# A nanobody against YcfA-like protein

The binder, a nanobody, covers a helix, a loop and an exposed strand edge of YcfA-like protein, a surface mixing charged and hydrophobic side chains. The structures and binding effects described here come from computation, not measurement.

Target: MPKLPRLTAKEAEKLLFDADFILLRTQGSHRIYLKNEIRVVVPFHSGKIRHPKITKQVIKAIEETNQ

Starting binder: EVQLVESGGGLVQTGGSLRLSCTASGSAMFIRLMGWYRQVPGTQYELVAGINSRNRILYEDSVKGRFTISRDNAKNTLYLQMNSLKPEDTGMYYCAGFTFNSDEFSWGQGTQVTVSS

The two are predicted to dock like this:
């Protein structure tokens, strides 16, 4: 089983804003963030993000744009 | 608690100009005013103009060259200068900010922009 940090949507959003991402739009329950040409989608529901792929994508996007 | 208060909307003819302002009030300790959004069908809110913590600016393609975002941190105020307005610019415009002391994303109440033919 992968050992991924369990983030809430609000925790992911804070990390993205700390990394200079901008909220690009909301669409349904999803929020789309952008830095440079990297887009990250976060489903905004209460509680922990259920799909570990989403948390991994957030962390990867932050690492890829960290310059 | 932080409140975002927009002003400057109104009715204007095609080709006209408006200047929107958004002021953060309340505790306002570490609020970052982040951008202007408008409500659109199917996507709820869409960025019109945004500015990040490093002063990098992003515009929606349809407003590039016509709109200018600026931020006055001393006054906790975000501006949107809207020139060459078109009927398709009509909508409710919201400013948004993030409060780092409470980790809360906040929307303003919105200001209506109506562009007549």
């Amino acid at each position: 089983m992968p050992k991924l940090p369990r983030l809430t949507a609000k925790e992911a959003e804070k990390l993205l804003f700390d990394a200079d991402f901008i909220l690009l739009r909301t669409q349904g329950s999803h929020r789309i963030y952008l830095k440079n040409e990297i887009r990250v989608v976060v489903p905004f529901h209460s509680g922990k993000i259920r799909h570990p792929k989403i948390t991994k994508q957030v962390i990867k996007a932050i690492e890829e744009t960290n310059q | 608690e932080v409140q975002l208060v927009e002003s400057g909307g109104g009715l204007v003819q095609t080709g006209g100009s408006l200047r929107l302002s958004c002021t953060a009030s309340g505790s306002a300790m570490f609020i970052r005013l982040m951008g202007w959004y408008r409500q659109v069908p199917g996507t709820q809110y869409e960025l019109v103009a945004g500015i990040n913590s490093r002063n990098r600016i992003l515009y929606e393609d349809s407003v590039k060259g016509r709109f200018t975002i600026s931020r006055d941190n001393a006054k906790n105020t975000l501006y949107l200068q809207m020139n060459s307005l078109k009927p398709e610019d009509t909508g409710m415009y919201y400013c948004a900010g993030f409060t780092f002391n409470s980790d809360e994303f906040s929307w303003g109440q919105g200001t209506q922009v109506t562009v007549s033919s």

Numbering runs sequentially along each chain rather than following an antibody scheme. Substitutions are always in the binder, and each variant is built on and compared with the running best, initially the starting design.

## p.Ser53Arg and p.Phe105Met

What's the predicted binding outcome of these substitutions? An improvement, and the variant becomes the running best. In CDR2, Arg53 replaces serine's hydrogen bond to target Asp20 with a salt bridge and reaches the backbone of target Asp18. In CDR3, Met105 keeps phenylalanine's contacts with target Glu13, Phe17 and Leu23. Charge pairing may help, but neither substitution is tested alone.

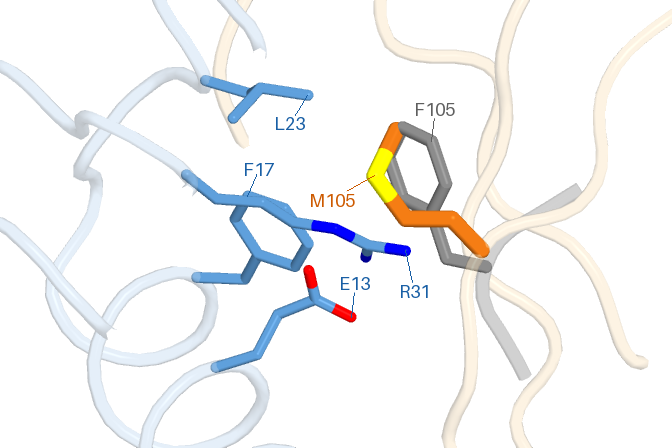
p.Phe105Met beside target Glu13, Phe17, Leu23 and Arg31, with the old side chain gray, the new orange and target residues blue. These views use one predicted model apiece and draw its polar contacts as dashes; a bond that most other predictions lack is treated as absent in the text.

## p.Gly50Val and p.Phe98Tyr

Is predicted binding worse or better with this pair? Much worse. Gly50 in CDR2 grazes target Ile22, and Phe98 in CDR3 rests against target Lys14 and Phe17. The variant cannot be placed reliably, so its contacts are unknown; either larger side chain might crowd the interface.

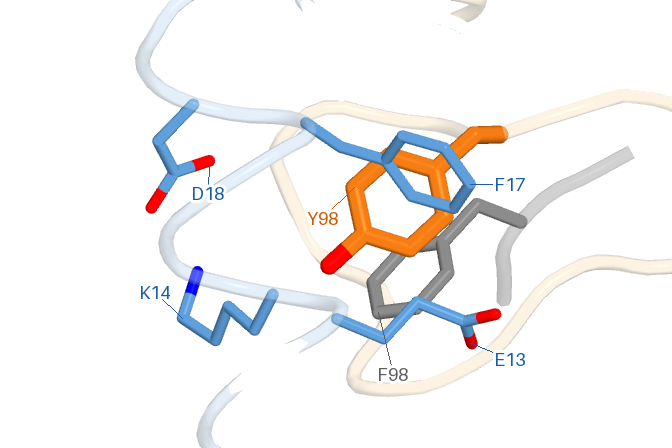
p.Phe98Tyr with target Glu13, Lys14, Phe17 and Asp18.

## p.Gly50Glu and p.Asn52Tyr

Is modelled complex formation favoured or disfavoured here? Strongly disfavoured, again without a dependable binding arrangement. In the running best, Asn52 in CDR2 hydrogen-bonds to the backbone of target Asp20 and touches target Ile22. Tyrosine may not fit there, and Glu50 would bring bulk and charge beside that hydrophobic isoleucine.

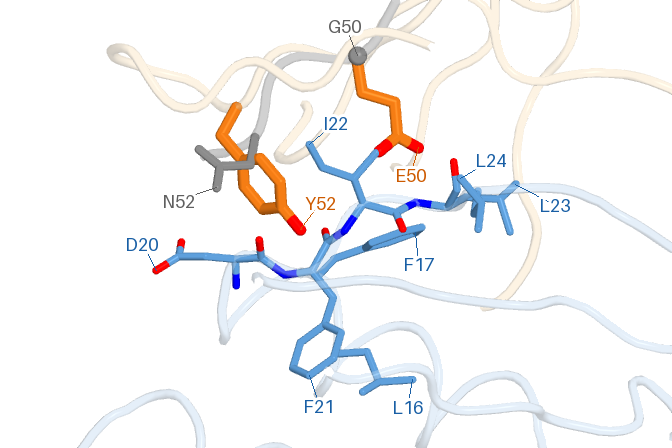
p.Asn52Tyr and p.Gly50Glu laid onto the earlier pose, near target Phe17, Asp20, Ile22 and Leu24.

## p.Ile57Thr and p.Phe98Tyr

What do these substitutions do to predicted binding? Nothing notable. CDR2 position 57 has no lasting target contact either way, and Tyr98 retains phenylalanine's contacts with target Lys14 and Phe17. This tolerance points to Val50 as the likelier problem in the earlier pairing.

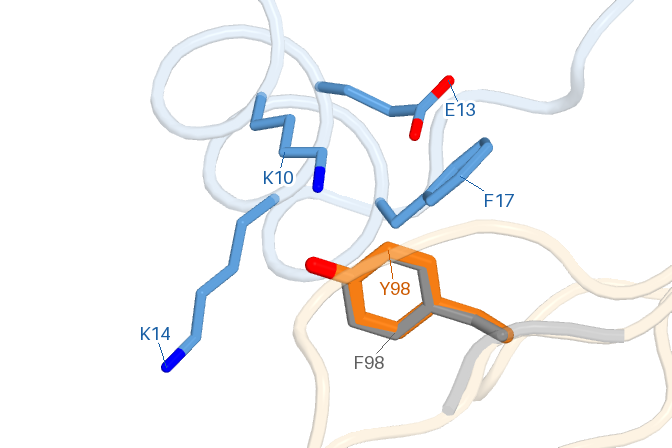
p.Phe98Tyr with target Lys10, Glu13, Lys14 and Phe17.

## p.Arg54Lys and p.Ser102Asp

Could this pair weaken the interaction? Unlikely; it is predicted to stay similar. Lys54 in CDR2 preserves arginine's salt bridge to target Asp20. In CDR3, Asp102 only brushes target Lys10, giving up Ser102's backbone hydrogen bond at little apparent cost.

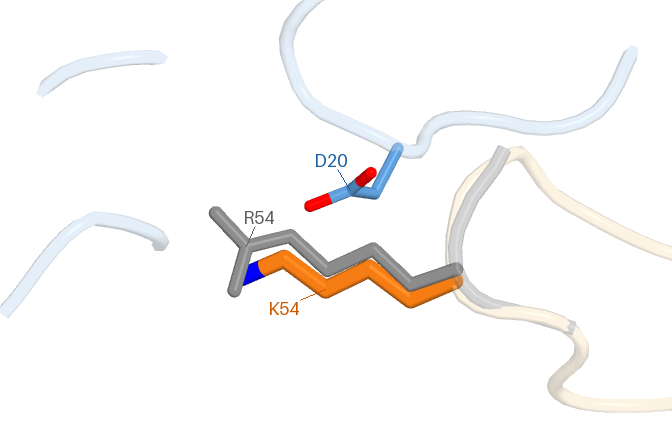
p.Arg54Lys beside target Asp20.

## p.Arg54Tyr and p.Phe98Lys

What's the computed binding outcome here? A large reduction. Tyr54 touches target Asp20 but cannot form a salt bridge, and binder Asn52 loses its hydrogen bond there. Lys98 keeps contact with target Phe17 but leaves target Lys14, perhaps through repulsion. Either substitution could be responsible.

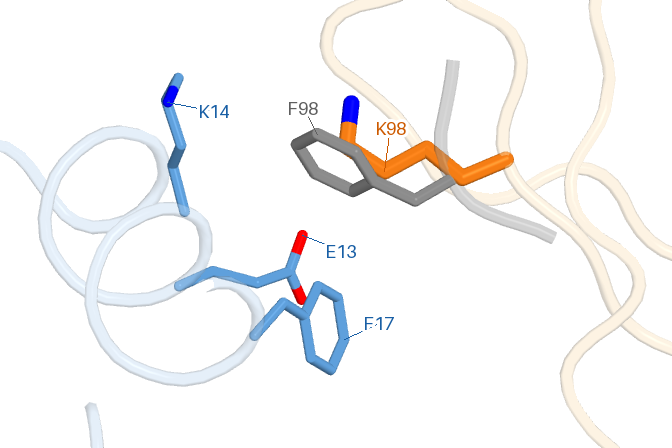
p.Phe98Lys with target Glu13, Lys14 and Phe17.

## p.Leu58Pro and p.Asp103Leu

Is predicted binding worse or better with these substitutions? Far worse. Pro58 in CDR2 loses leucine's light contacts with target Ile22, Leu24 and Leu34. Leu103 in CDR3 keeps contact with target Lys14 and adds target Asp18, placing a hydrophobic group among charges. Binder Asn52 and Arg54 also lose contacts, so proline may distort CDR2.

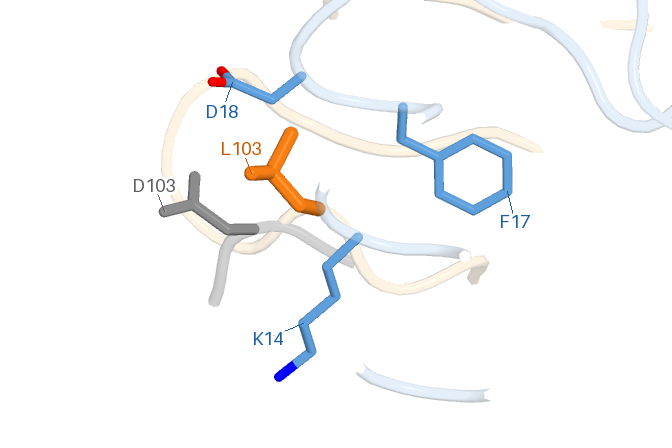
p.Asp103Leu near target Lys14, Phe17 and Asp18, with the old binder laid onto the new pose.

## p.Arg53Gly and p.Glu104Leu

Is modelled complex formation favoured or disfavoured by this pair? Heavily disfavoured. Gly53 gives up arginine's bonds to target Asp18 and Asp20, while Leu104 in CDR3 drops the salt bridge to target Lys10. Binder Arg32 now pairs with target Asp20, apparently without making up for the combined loss.

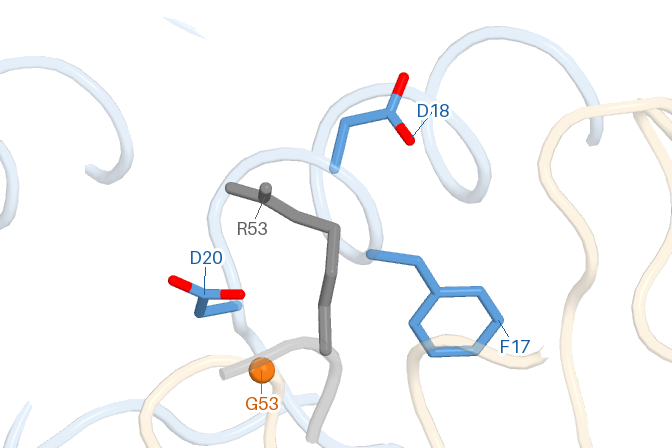
p.Arg53Gly with target Phe17, Asp18 and Asp20.

## p.Ile51Val and p.Met105Asp

What does this pair do to predicted binding? It weakens it. CDR2 position 51 skims target Ile22 either way. Asp105 trades methionine's packing, including against target Phe17 and Leu23, for salt bridges to target Lys10 and Arg31. It also sits near the like-charged target Glu13, and binder Glu104 loses its salt bridge. The new charge pairs seem a poor exchange for hydrophobic cover.

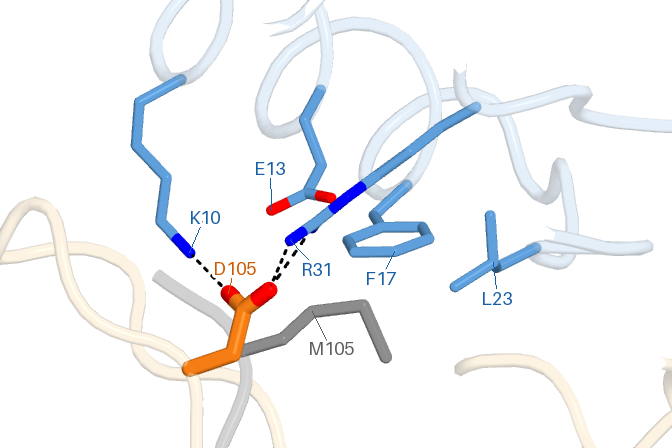
p.Met105Asp among target Lys10, Glu13, Phe17, Leu23 and Arg31.

## p.Asn52Ser and p.Phe98Tyr

Could these substitutions weaken the interaction? Unlikely; they are predicted to strengthen it, and this variant becomes the running best. Ser52 hydrogen-bonds to the side chain of target Asp20, where asparagine bonds to its backbone. Binder Arg53 loses its salt bridge there, but its backbone and Arg54's now bond to that aspartate, and binder Arg56 reaches the aspartate's backbone. Tyr98 stays against target Phe17 while leaving target Lys14. The reorganised CDR2 network may contribute, though neither substitution is isolated.

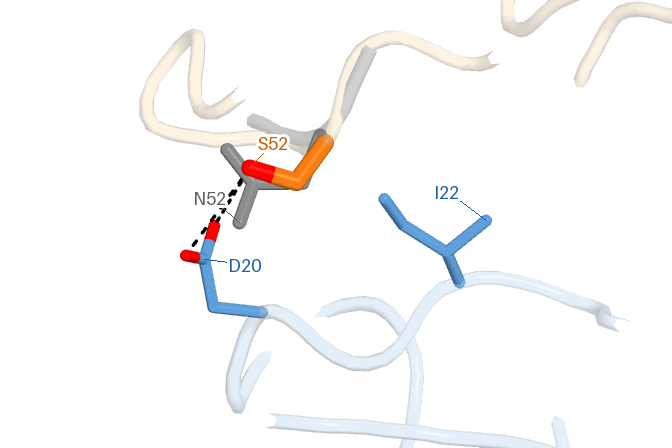
p.Asn52Ser beside target Asp20 and Ile22.

## p.Ser52Thr and p.Arg53Gly

What's the predicted binding outcome of this pair? No meaningful shift. Thr52 preserves the hydroxyl bond to target Asp20. Gly53 loses arginine's salt bridge to target Asp18 but keeps the backbone bond to target Asp20, which needs no side chain. That may explain why glycine is tolerated in this setting.

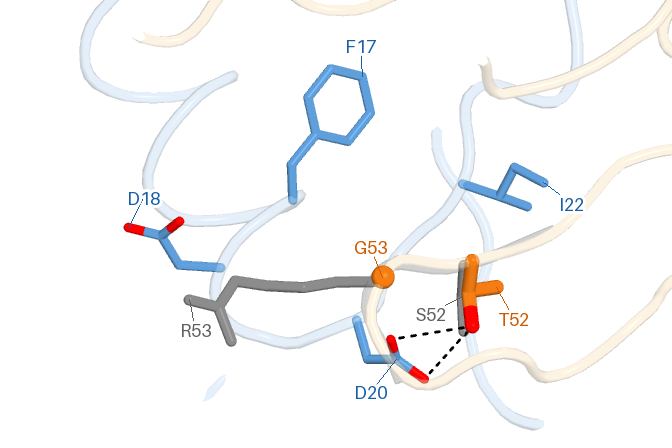
p.Ser52Thr and p.Arg53Gly with target Phe17, Asp18, Asp20 and Ile22.

## p.Leu33Gln and p.Asn55Gly

Is predicted binding worse or better here? Neither. Unlike leucine, Gln33 in CDR1 reaches target Phe17 and Ile22 and hydrogen-bonds to the backbone of target Leu23. However, binder Met34 leaves that phenylalanine and binder Arg32 nears the like-charged target Lys14, perhaps cancelling the gain. CDR2 position 55 remains unengaged.

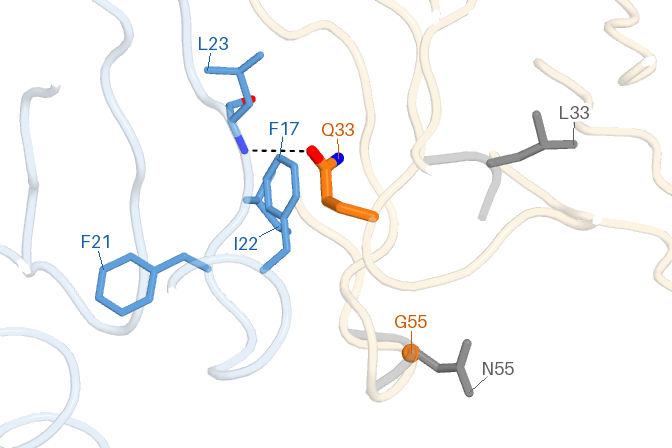
p.Leu33Gln and p.Asn55Gly, with target Phe17, Ile22 and Leu23 and the old binder laid onto the new pose.

## p.Ser52Arg and p.Tyr98Glu

Is modelled complex formation favoured or disfavoured by these substitutions? Disfavoured. Arg52 swaps serine's hydrogen bond for a salt bridge to target Asp20, but binder Arg56 and Leu58 lose contacts, possibly through crowding. Glu98 still touches target Phe17, offering it a charge in place of an aromatic ring.

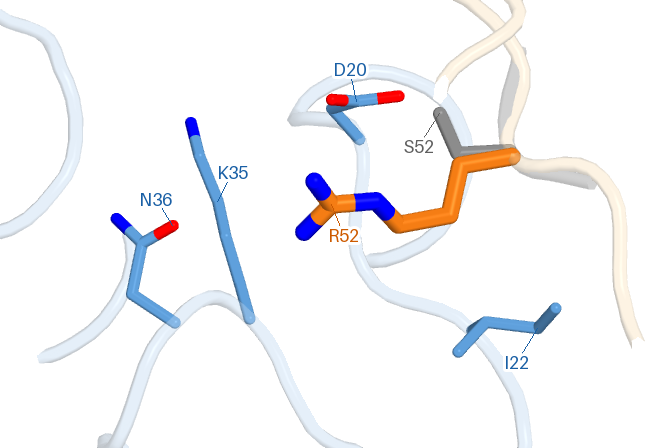
p.Ser52Arg with target Asp20, Ile22, Lys35 and Asn36.

## p.Met34Tyr and p.Tyr98Asp

What does this pair do to computed binding? It weakens it. Tyr34 in CDR1 maintains methionine's contact with target Phe17, but the short, charged Asp98 hardly reaches that ring. Lost aromatic packing is a plausible cause, although Tyr34 may contribute.

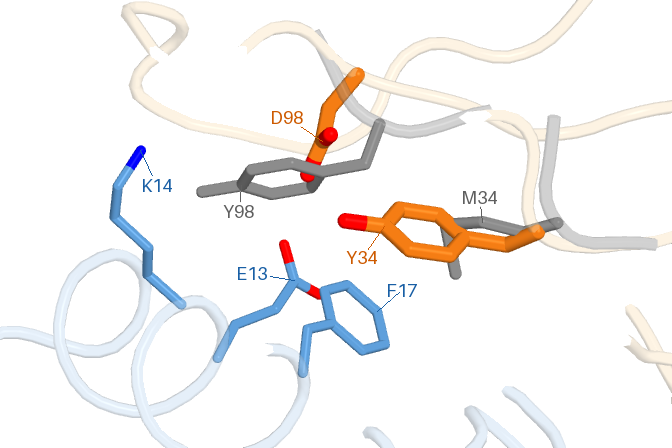
p.Tyr98Asp and p.Met34Tyr with target Glu13, Lys14 and Phe17.

## p.Ser52Asn and p.Asp103Glu

Could this pair weaken the interaction? Unlikely; the prediction stays similar. Asn52 restores the earlier CDR2 arrangement, in which salt bridges from binder Arg53 and Arg54 replace their backbone bonds to target Asp20. Glu103 loosens the contact with target Lys14. Both arrangements appear workable, which cautions against crediting Ser52 alone for the earlier gain.

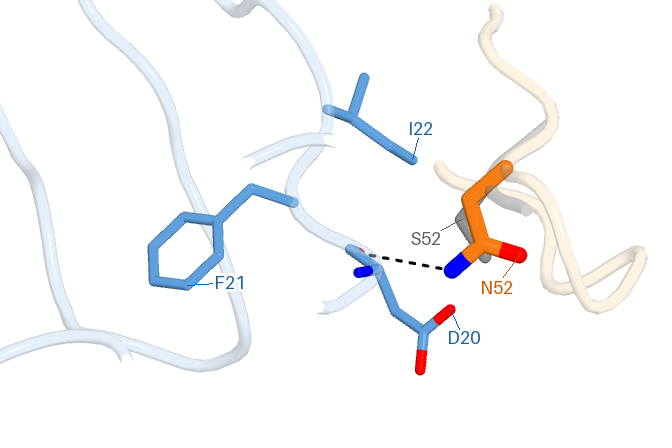
p.Ser52Asn beside target Asp20, Phe21 and Ile22.

## p.Arg53His and p.Glu104Gln

What's the modelled binding outcome here? No appreciable change. His53 loses the salt bridge to target Asp18 but retains the backbone bond to target Asp20. Gln104 replaces the salt bridge to target Lys10 with a hydrogen bond. Neither charge pair seems essential.

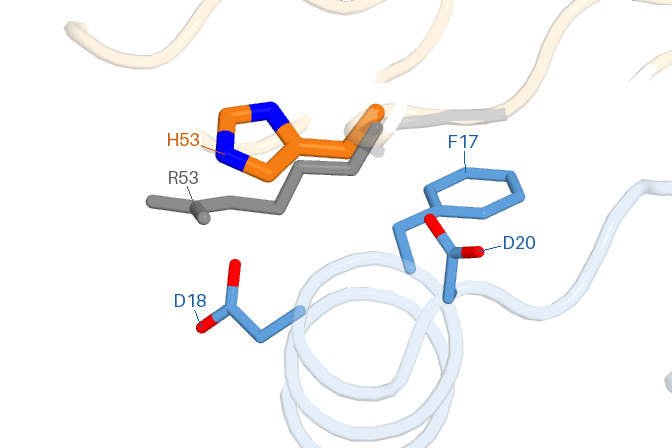
p.Arg53His with target Phe17, Asp18 and Asp20.

## p.Leu58Tyr and p.Glu104Ser

Is predicted binding worse or better with this pair? Neither. Tyr58 keeps contact with target Ile22, adds target Leu34 and hydrogen-bonds to the backbone of target Asn36. Ser104 forfeits the salt bridge to target Lys10, and binder Arg56 shifts toward target Asn36. Gains and losses may balance.

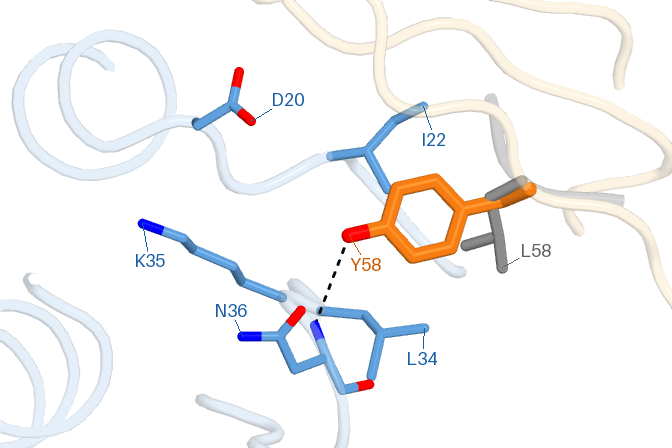
p.Leu58Tyr with target Asp20, Ile22, Leu34, Lys35 and Asn36.

## p.Met29Ser and p.Arg32Gly

Is modelled complex formation favoured or disfavoured by this pair? Neither; it is essentially unaffected. In CDR1, position 29 makes no persistent contact either way, and Gly32 removes only a glancing touch on target Phe17, so there is probably little to lose.

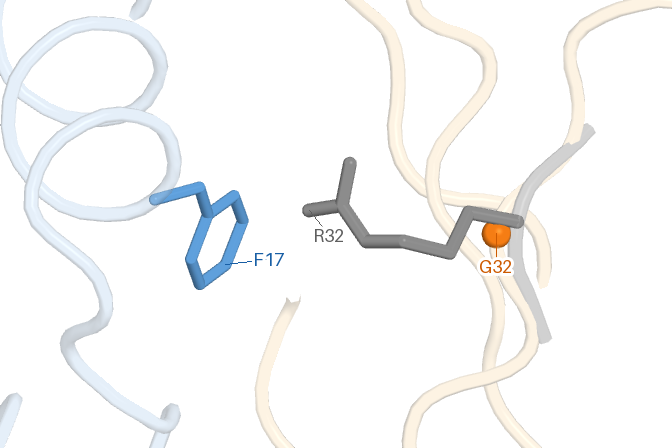
p.Arg32Gly near target Phe17.

## The resulting design

The best design overall carries p.Asn52Ser, p.Ser53Arg, p.Phe98Tyr and p.Phe105Met. It is predicted to bind far better than the starting nanobody, with a confidently modelled interface.

Final binder: EVQLVESGGGLVQTGGSLRLSCTASGSAMFIRLMGWYRQVPGTQYELVAGISRRNRILYEDSVKGRFTISRDNAKNTLYLQMNSLKPEDTGMYYCAGYTFNSDEMSWGQGTQVTVSS

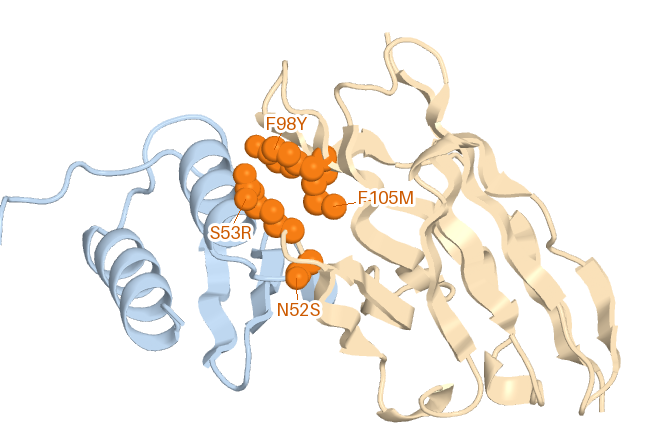
The final complex, with the target pale blue, the binder pale orange and side chains that differ from the start as orange spheres.

## What this target wants

In the models, the binder's framework holds the strand edge: Tyr45 and Leu47 pair backbones with target Thr26 and Leu24, while Tyr37 and Trp107 cover target Leu23. These positions go untested.

Around target Phe17, the predictions favor hydrophobic cover from binder Met34, an aromatic residue at 98, and methionine or possibly phenylalanine at 105. Around target Asp20, they favor a compact hydrogen-bonding residue at binder position 52 (serine, threonine or asparagine) and a positive one at 54. Leucine or tyrosine at 58 suits target Ile22. Binder position 53 is permissive in the final design, and 104 accepts several polar residues.

The predictions argue against enlarging Gly50, bulk at 52, charge at 98, aspartate at 105, tyrosine at 54, proline at 58 and leucine at 103 or 104. Each warning comes from paired substitutions, so individual blame remains an inference.